# Tuning a nanobody against a Lactobacillus PRD domain-containing protein

The target was a PRD domain-containing protein from Lactobacillus, possibly a single domain of it: MIGLLTETKEKIEVLKKAEKADDKGIRFIQEIDKDFKNSNPYKVEMLLIHLLMVFERAKNNETVDTMPEELWQQITHKKSFSKANKYWKSIQDRVPYKINESEKQYVIMHLVNVISEGND

The starting binder was a nanobody, numbered here sequentially along its chain: QVQLVESGGGLVQAGGSLRLSCAASGRFFNLPTMGWFRQAPGKEREIVGAIWIAGDLTYYADSVRGRVTISRDYAQNTVYLQMNSLKPEDTAVYYCAAAGRALPRKSLTPENFDYWGQGTQVTVSS

In silico complex, binder last:
Amino acid sequence: MIGLLTETKEKIEVLKKAEKADDKGIRFIQEIDKDFKNSNPYKVEMLLIHLLMVFERAKNNETVDTMPEELWQQITHKKSFSKANKYWKSIQDRVPYKINESEKQYVIMHLVNVISEGND
Amino acid sequence: QVQLVESGGGLVQAGGSLRLSCAASGRFFNLPTMGWFRQAPGKEREIVGAIWIAGDLTYYADSVRGRVTISRDYAQNTVYLQMNSLKPEDTAVYYCAAAGRALPRKSLTPENFDYWGQGTQVTVSS
Repeated sequence: MIGLLTETKEKIEVLKKAEKADDKGIRFIQEIDKDFKNSNPYKVEMLLIHLLMVFERAKNNETVDTMPEELWQQITHKKSFSKANKYWKSIQDRVPYKINESEKQYVIMHLVNVISEGND
Repeated sequence: QVQLVESGGGLVQAGGSLRLSCAASGRFFNLPTMGWFRQAPGKEREIVGAIWIAGDLTYYADSVRGRVTISRDYAQNTVYLQMNSLKPEDTAVYYCAAAGRALPRKSLTPENFDYWGQGTQVTVSS
């Protein structure tokens, strides 16, 4: 994994060996990682591992709980939301699996976290 | 699969400060909601505050508002509870908890959290 912490690479290998991540999912997160080389690498790790878990759920036709509307409204009011949402729109067509609205909202929450530089 | 371990409890004089730590191990990613609870003698376990993955999104109970801060250390996979201006009524066992889903504020109750630490005692003397 180019530019990733050793700890993050190890976690990805654990998921691959457990058959919880495949090559196309891993290639996608490697591309996403390139966009965040100046971000907190531990926040980036959370985003990338979350994406692999989203892909595994999609492969298995599993669902996630709907994000509470109250929480989503707070996320949309974050200073970094506009950038996070724009970034998602720029990558969504390259996502290797179809994901539903709830999964999208959780990914955007992680993007808000990565783009944010702490408690804004 | 997730283990939470609290530390940093102890005896402190009223008006003092204490920082509690909650180290998470195991499968720590995908814990969208983490929180601190406390249980004083003879009382029910109550929410102190919570933090979501977007790290500036927090909640604090009215009884501690303005006196506590919850933060995350992503590198150490640790959540902190900084408590200031401590009062004797803050004496309790403090628990770290986590949920595998995003919880709304009205659902910050013990039954909605999936993982619990063993607790750390905080005693505030007058």

All structures, and all verdicts on whether a change helped, hurt or left binding alone, came from computation rather than measurement.

## Step 1: I53S

I53S, in CDR2, was predicted to weaken binding. The isoleucine had rested against the target's helical residues M46, H110 and N113, whereas serine only grazed them and M109. A small polar side chain probably could not replace the lost nonpolar surface. The starting design remained the running best.

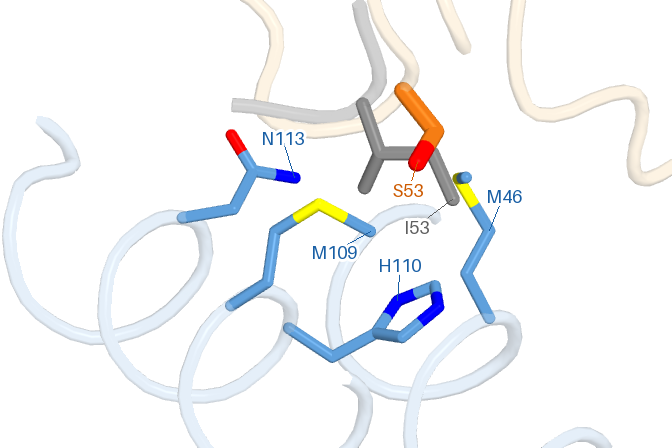
I53S beside target M46, M109, H110 and N113, with the old side chain gray, the new one orange and target residues blue. These views use one predicted model apiece and draw its polar contacts as dashes; some don't hold up in repeat predictions, and the text doesn't count them.

## Step 2: R105H

The CDR3 change R105H was predicted to be neutral and was not kept. Histidine preserved the packing and backbone hydrogen bond with target E70 but gave up arginine's salt bridge. Elsewhere, binder R101 lost its salt bridge to target D65, and binder N30 and I53 lost contact with target H50 and N113, respectively. Neither salt bridge appeared essential.

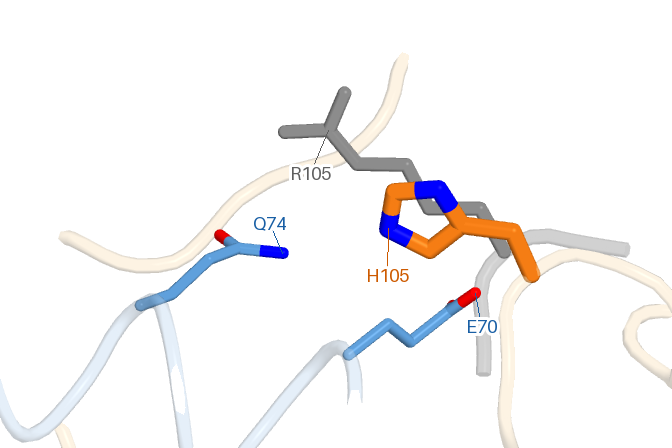
R105H with target E70 and Q74.

## Step 3: D56Y

D56Y, in CDR2, ranked far worse. Aspartate had formed a salt bridge with K78 in a target loop, and with tyrosine the binder could no longer be placed reliably. Lost charge pairing or added bulk could have been responsible, but the uncertain structure could not distinguish them.

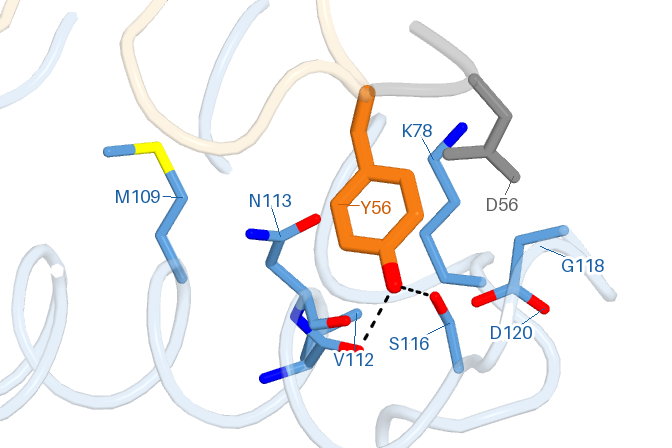
D56Y among target residues including K78, M109 and N113.

## Step 4: F28S+I53T

The calculation disfavored F28S+I53T. In CDR1, F28 had lain against target K11; serine found no lasting partner, and the binder's F29 took up that contact. Threonine at 53 only skimmed target M46, M109 and H110, and binder N30 lost its hydrogen bond to target H50. Both changes removed hydrophobic surface, so either could have contributed.

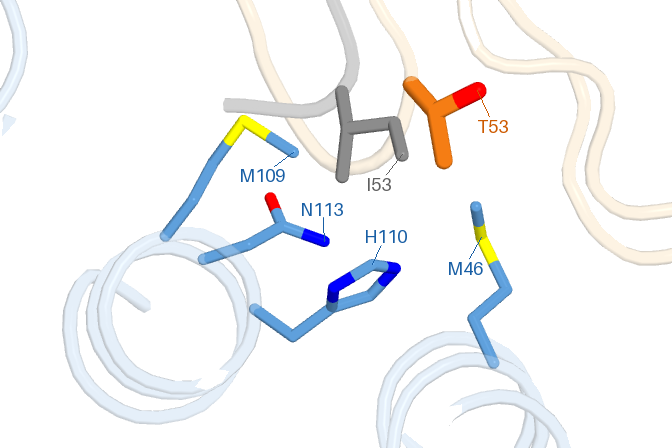
I53T with target M46, M109, H110 and N113.

## Step 5: A54Y

A54Y, in CDR2, was predicted to be deleterious. Alanine had made only marginal contact with target N113, and the tyrosine variant had no dependable binding pose. The ring may have been too large for the site: a lightly contacting residue does not necessarily have free space beside it.

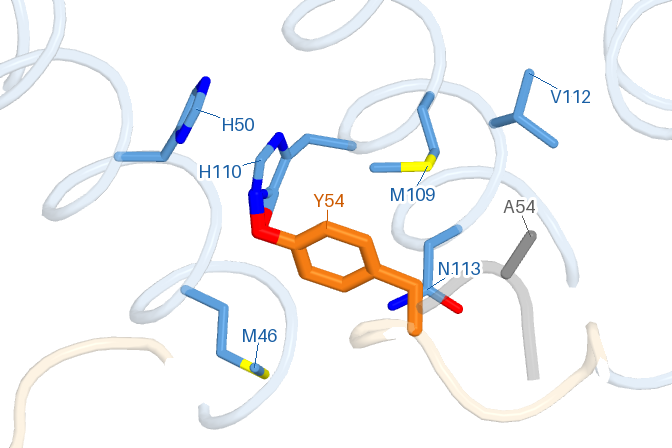
A54Y near target M46, M109, H110 and N113.

## Step 6: F28W+L57S

Combining F28W+L57S gave a predicted loss. Tryptophan lay against target M46 and I49 instead of K11. In CDR2, serine exchanged leucine's packing against target Q74 and K78 for a hydrogen bond to Q74, while binder I53 lost contact with target N113. The new contacts looked reasonable but apparently did not repay the losses, and the two changes could not be judged separately.

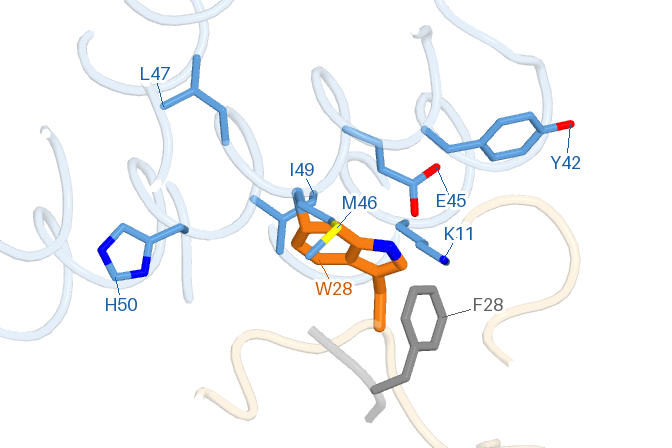
F28W with target residues including K11, M46 and I49.

## Step 7: L103F

L103F, in CDR3, was predicted to weaken binding greatly. Leucine had just brushed target P68, and phenylalanine left the complex without a trustworthy pose. So slight an original contact did not explain so large a loss.

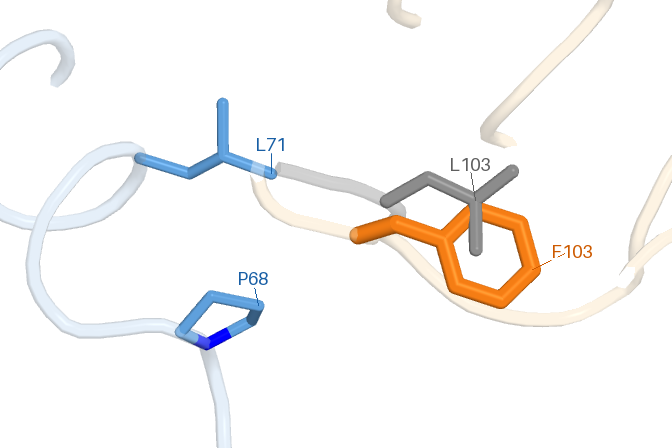
L103F near target P68 and L71.

## Step 8: L57D

L57D ranked far worse than the running best. Leucine had leaned against target Q74 and K78, and although aspartate might in principle pair with that lysine, no reliable complex emerged. One plausible reading was that this site needed nonpolar contact, since partly burying a carboxylate carries a high cost in lost hydration.

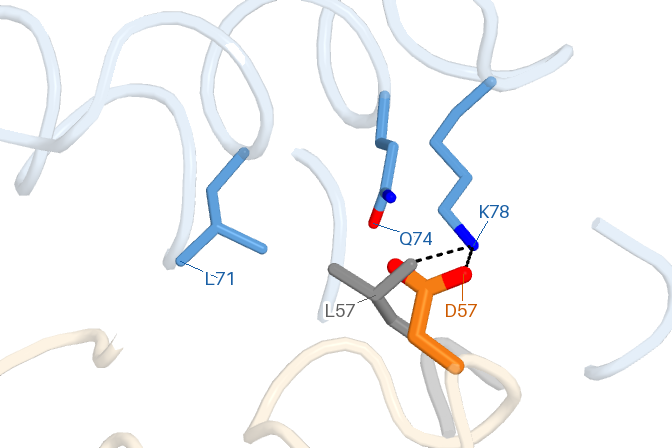
L57D with target L71, Q74 and K78.

## Step 9: G55A

G55A, in CDR2, was predicted to strengthen binding and became the running best. Glycine had scarcely reached target N113. Alanine nestled against target I75 and M109 and made a backbone hydrogen bond with K78, while binder A54 gained contact with target H110.

The added methyl group probably filled a small hydrophobic space between helical residues, and it may also have restricted the loop's flexibility. The gain came even though binder I53 drew away from target H110 and N113 and binder N30 lost its hydrogen bond to target H50.

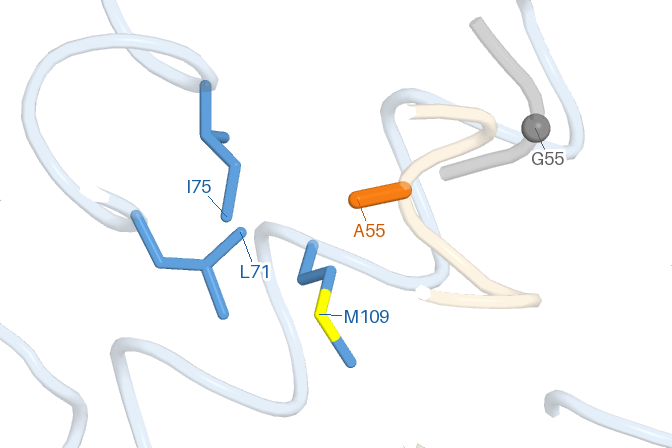
G55A with target L71, I75 and M109, the old binder laid onto the new pose.

## Step 10: P104A

P104A, in CDR3, left the ranking essentially unchanged and was not carried forward. Alanine sat against target P68 as proline had, and binder N30 gained a contact with target M53. A small side chain seemed sufficient here, even without proline's rigid ring.

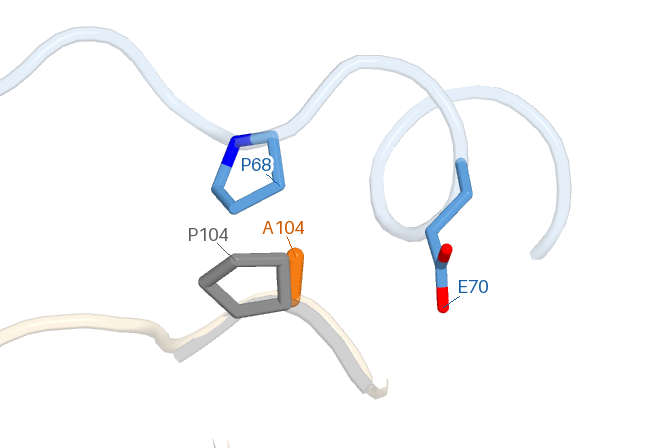
P104A beside target P68 and E70.

## Step 11: R105I

R105I was disfavored by the calculation. Isoleucine kept the backbone hydrogen bond to target E70 but lost both the salt bridge and the packing. Histidine had been tolerated without that salt bridge, albeit before G55A, so the loss more likely reflected missing side-chain contact or a poor match between a branched hydrocarbon and glutamate.

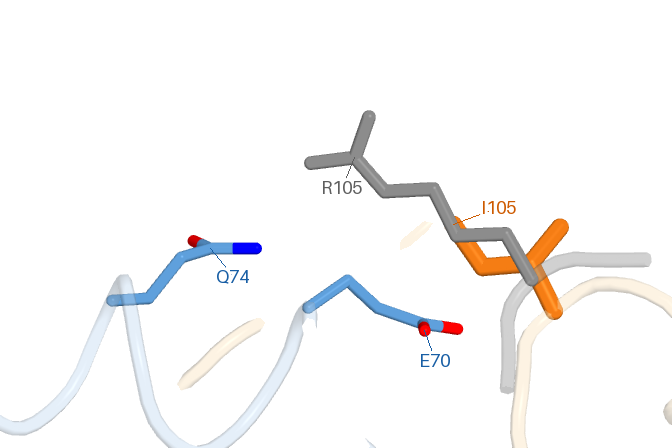
R105I with target E70 and Q74.

## Step 12: N30R

The calculation found N30R, in CDR1, neutral, and it was not kept. Asparagine had only loosely approached target M46 and H50. Arginine hydrogen-bonded to H50 and lay against target M53, but brought its positive charge near target R57. Binder R72 also came close to the like-charged target K43. Repulsion may have cancelled the benefit of the new contacts.

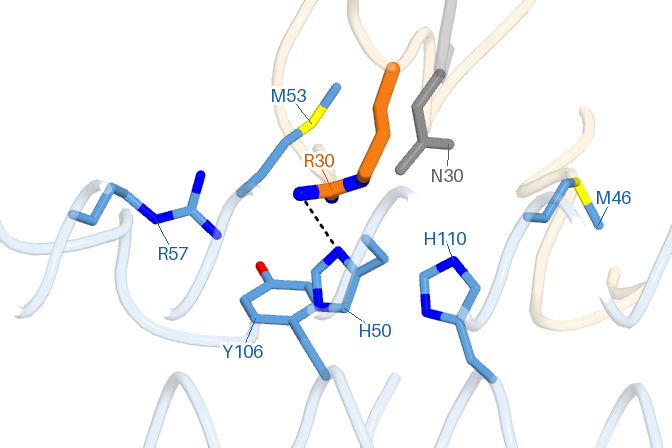
N30R with target residues including H50, M53 and R57.

## Step 13: F29Y+L57V

F29Y+L57V ranked better, and both changes joined G55A in the running best. In CDR1, F29 had lacked a consistent partner, whereas tyrosine settled against target I49 and M53; binder N30 also reached M53. Valine at 57 kept contact with target Q74 and traded K78 for the hydrophobic L71.

Both positions now met nonpolar target side chains, a plausible source of the predicted gain. Neither change was tried alone, so the credit belonged to the pair.

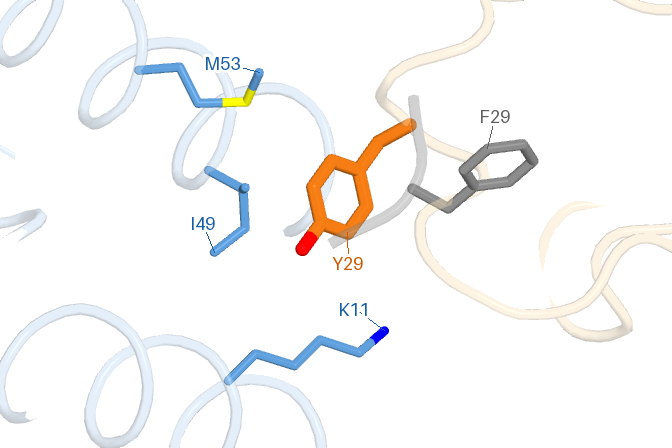
F29Y with target K11, I49 and M53.

## Step 14: Y29F+I53A

Y29F+I53A was predicted to be deleterious. Restoring phenylalanine removed the contacts with target I49 and M53, and alanine at 53 lost isoleucine's faint remaining contact with target M46. Binder F28 now lay against target K11, V14 and L15, while binder N30 and Y74 let go of target M53 and Y42, respectively. The result was consistent with a useful tyrosine at 29, but shrinking residue 53 had been unfavorable by itself in step 1.

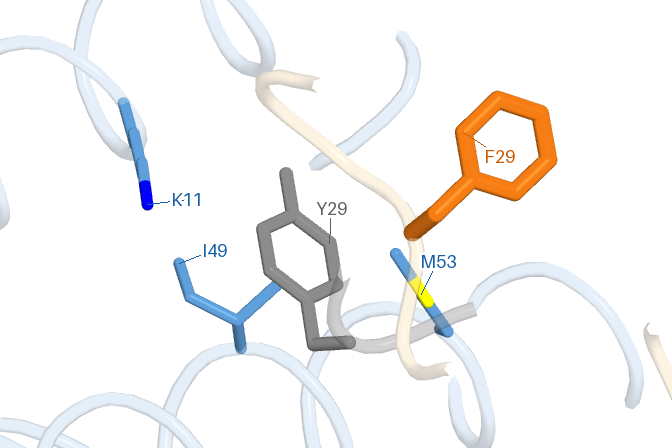
Y29F with target K11, I49 and M53.

## Step 15: L103Y

L103Y produced a large predicted loss. Tyrosine, like leucine, hardly met target P68, but binder A102 lost its contact with target Y106, and framework Y74 lost its contact with target Y42. With both phenylalanine and tyrosine faring badly, an aromatic ring at 103 may have disturbed how CDR3 presented neighboring residues.

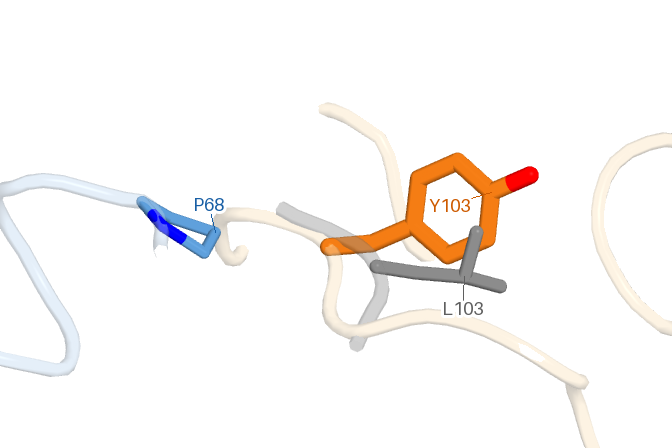
L103Y beside target P68.

## Step 16: P104F

P104F was strongly disfavored. Phenylalanine retained proline's contact with target P68 and added one with E70, so the contacts alone did not account for the outcome. Since alanine had been tolerated, bulk was a likelier problem than the loss of proline.

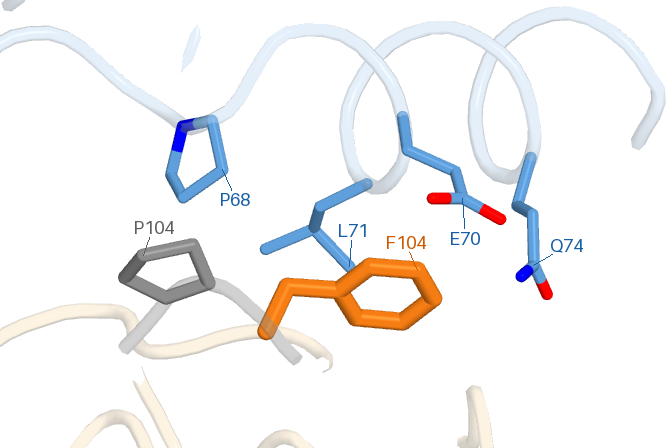
P104F with target P68, E70, L71 and Q74.

## Step 17: I53F+V57M

I53F+V57M ranked far worse. Phenylalanine engaged target M46, M109 and H110, where isoleucine had only grazed M46, and methionine reached target K78 in place of valine's L71 and Q74. The binder shifted its pose. Its D56 formed a salt bridge with K78, but A54 lost target M109, and A55 lost both target I75 and the backbone hydrogen bond to K78. One or both larger side chains probably displaced CDR2 from the fit gained in step 9.

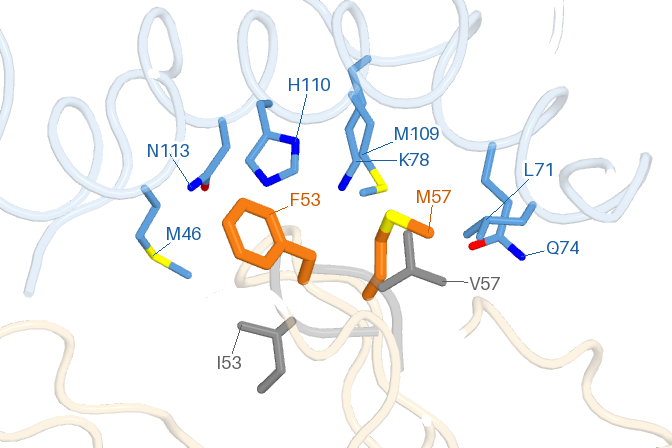
I53F+V57M with target residues including M46, L71, Q74, K78 and M109.

## Step 18: A102L

A102L, in CDR3, was predicted to be beneficial and became the running best. Alanine had touched target P68 and Y106; leucine kept both and extended to M67, L71 and M109. Binder A55 also gained contact with target L71, though binder N30 lost target M53. Leucine appeared to fill a hydrophobic hollow, joining CDR3 and CDR2 on a shared patch of the target.

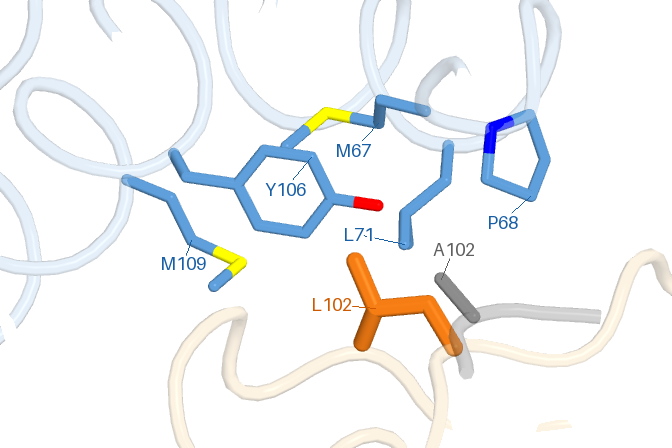
A102L with target M67, P68, L71, Y106 and M109.

## What the target wants from a binder

The best design overall carried F29Y+G55A+L57V+A102L and ranked far better than the start, with a confidently predicted interface: QVQLVESGGGLVQAGGSLRLSCAASGRFYNLPTMGWFRQAPGKEREIVGAIWIAADVTYYADSVRGRVTISRDYAQNTVYLQMNSLKPEDTAVYYCAAAGRLLPRKSLTPENFDYWGQGTQVTVSS

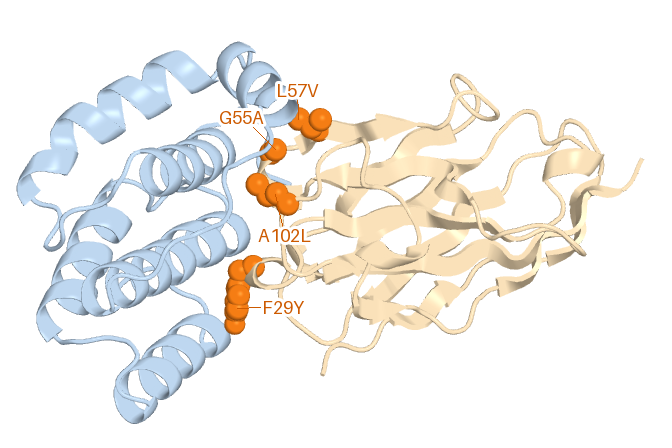
The final complex, with the target pale blue, the binder pale orange and side chains that differ from the start as orange spheres.

The predictions favored nonpolar side chains of well-matched size on the target patch formed by M67, P68, L71, I75, Y106 and M109. On the binder, that meant leucine at 102 and alanine at 55, supported by W52, A54 and V57. Binder A55 and D56 also made backbone hydrogen bonds with target K78.

A second patch was covered by aromatic residues. In the final model, binder Y29 lay against target K11, E45, M46 and I49, and binder F28 against M46. Framework Y74 contacted target Y42, K43 and M46 and hydrogen-bonded to N113. Binder R27 formed salt bridges with target E7 and E45, although neither it nor Y74 was varied. Tyrosine at 29 and valine at 57 were favored only as a pair.

The calculations also favored keeping isoleucine at 53, aspartate at 56, leucine at 103, a small residue at 104, and arginine or histidine rather than isoleucine at 105. They argued against aromatic rings at 54, 56, 103 and 104, and against aspartate at 57. Extra contacts brought no predicted gain when they came with like charges nearby or with a displaced CDR2.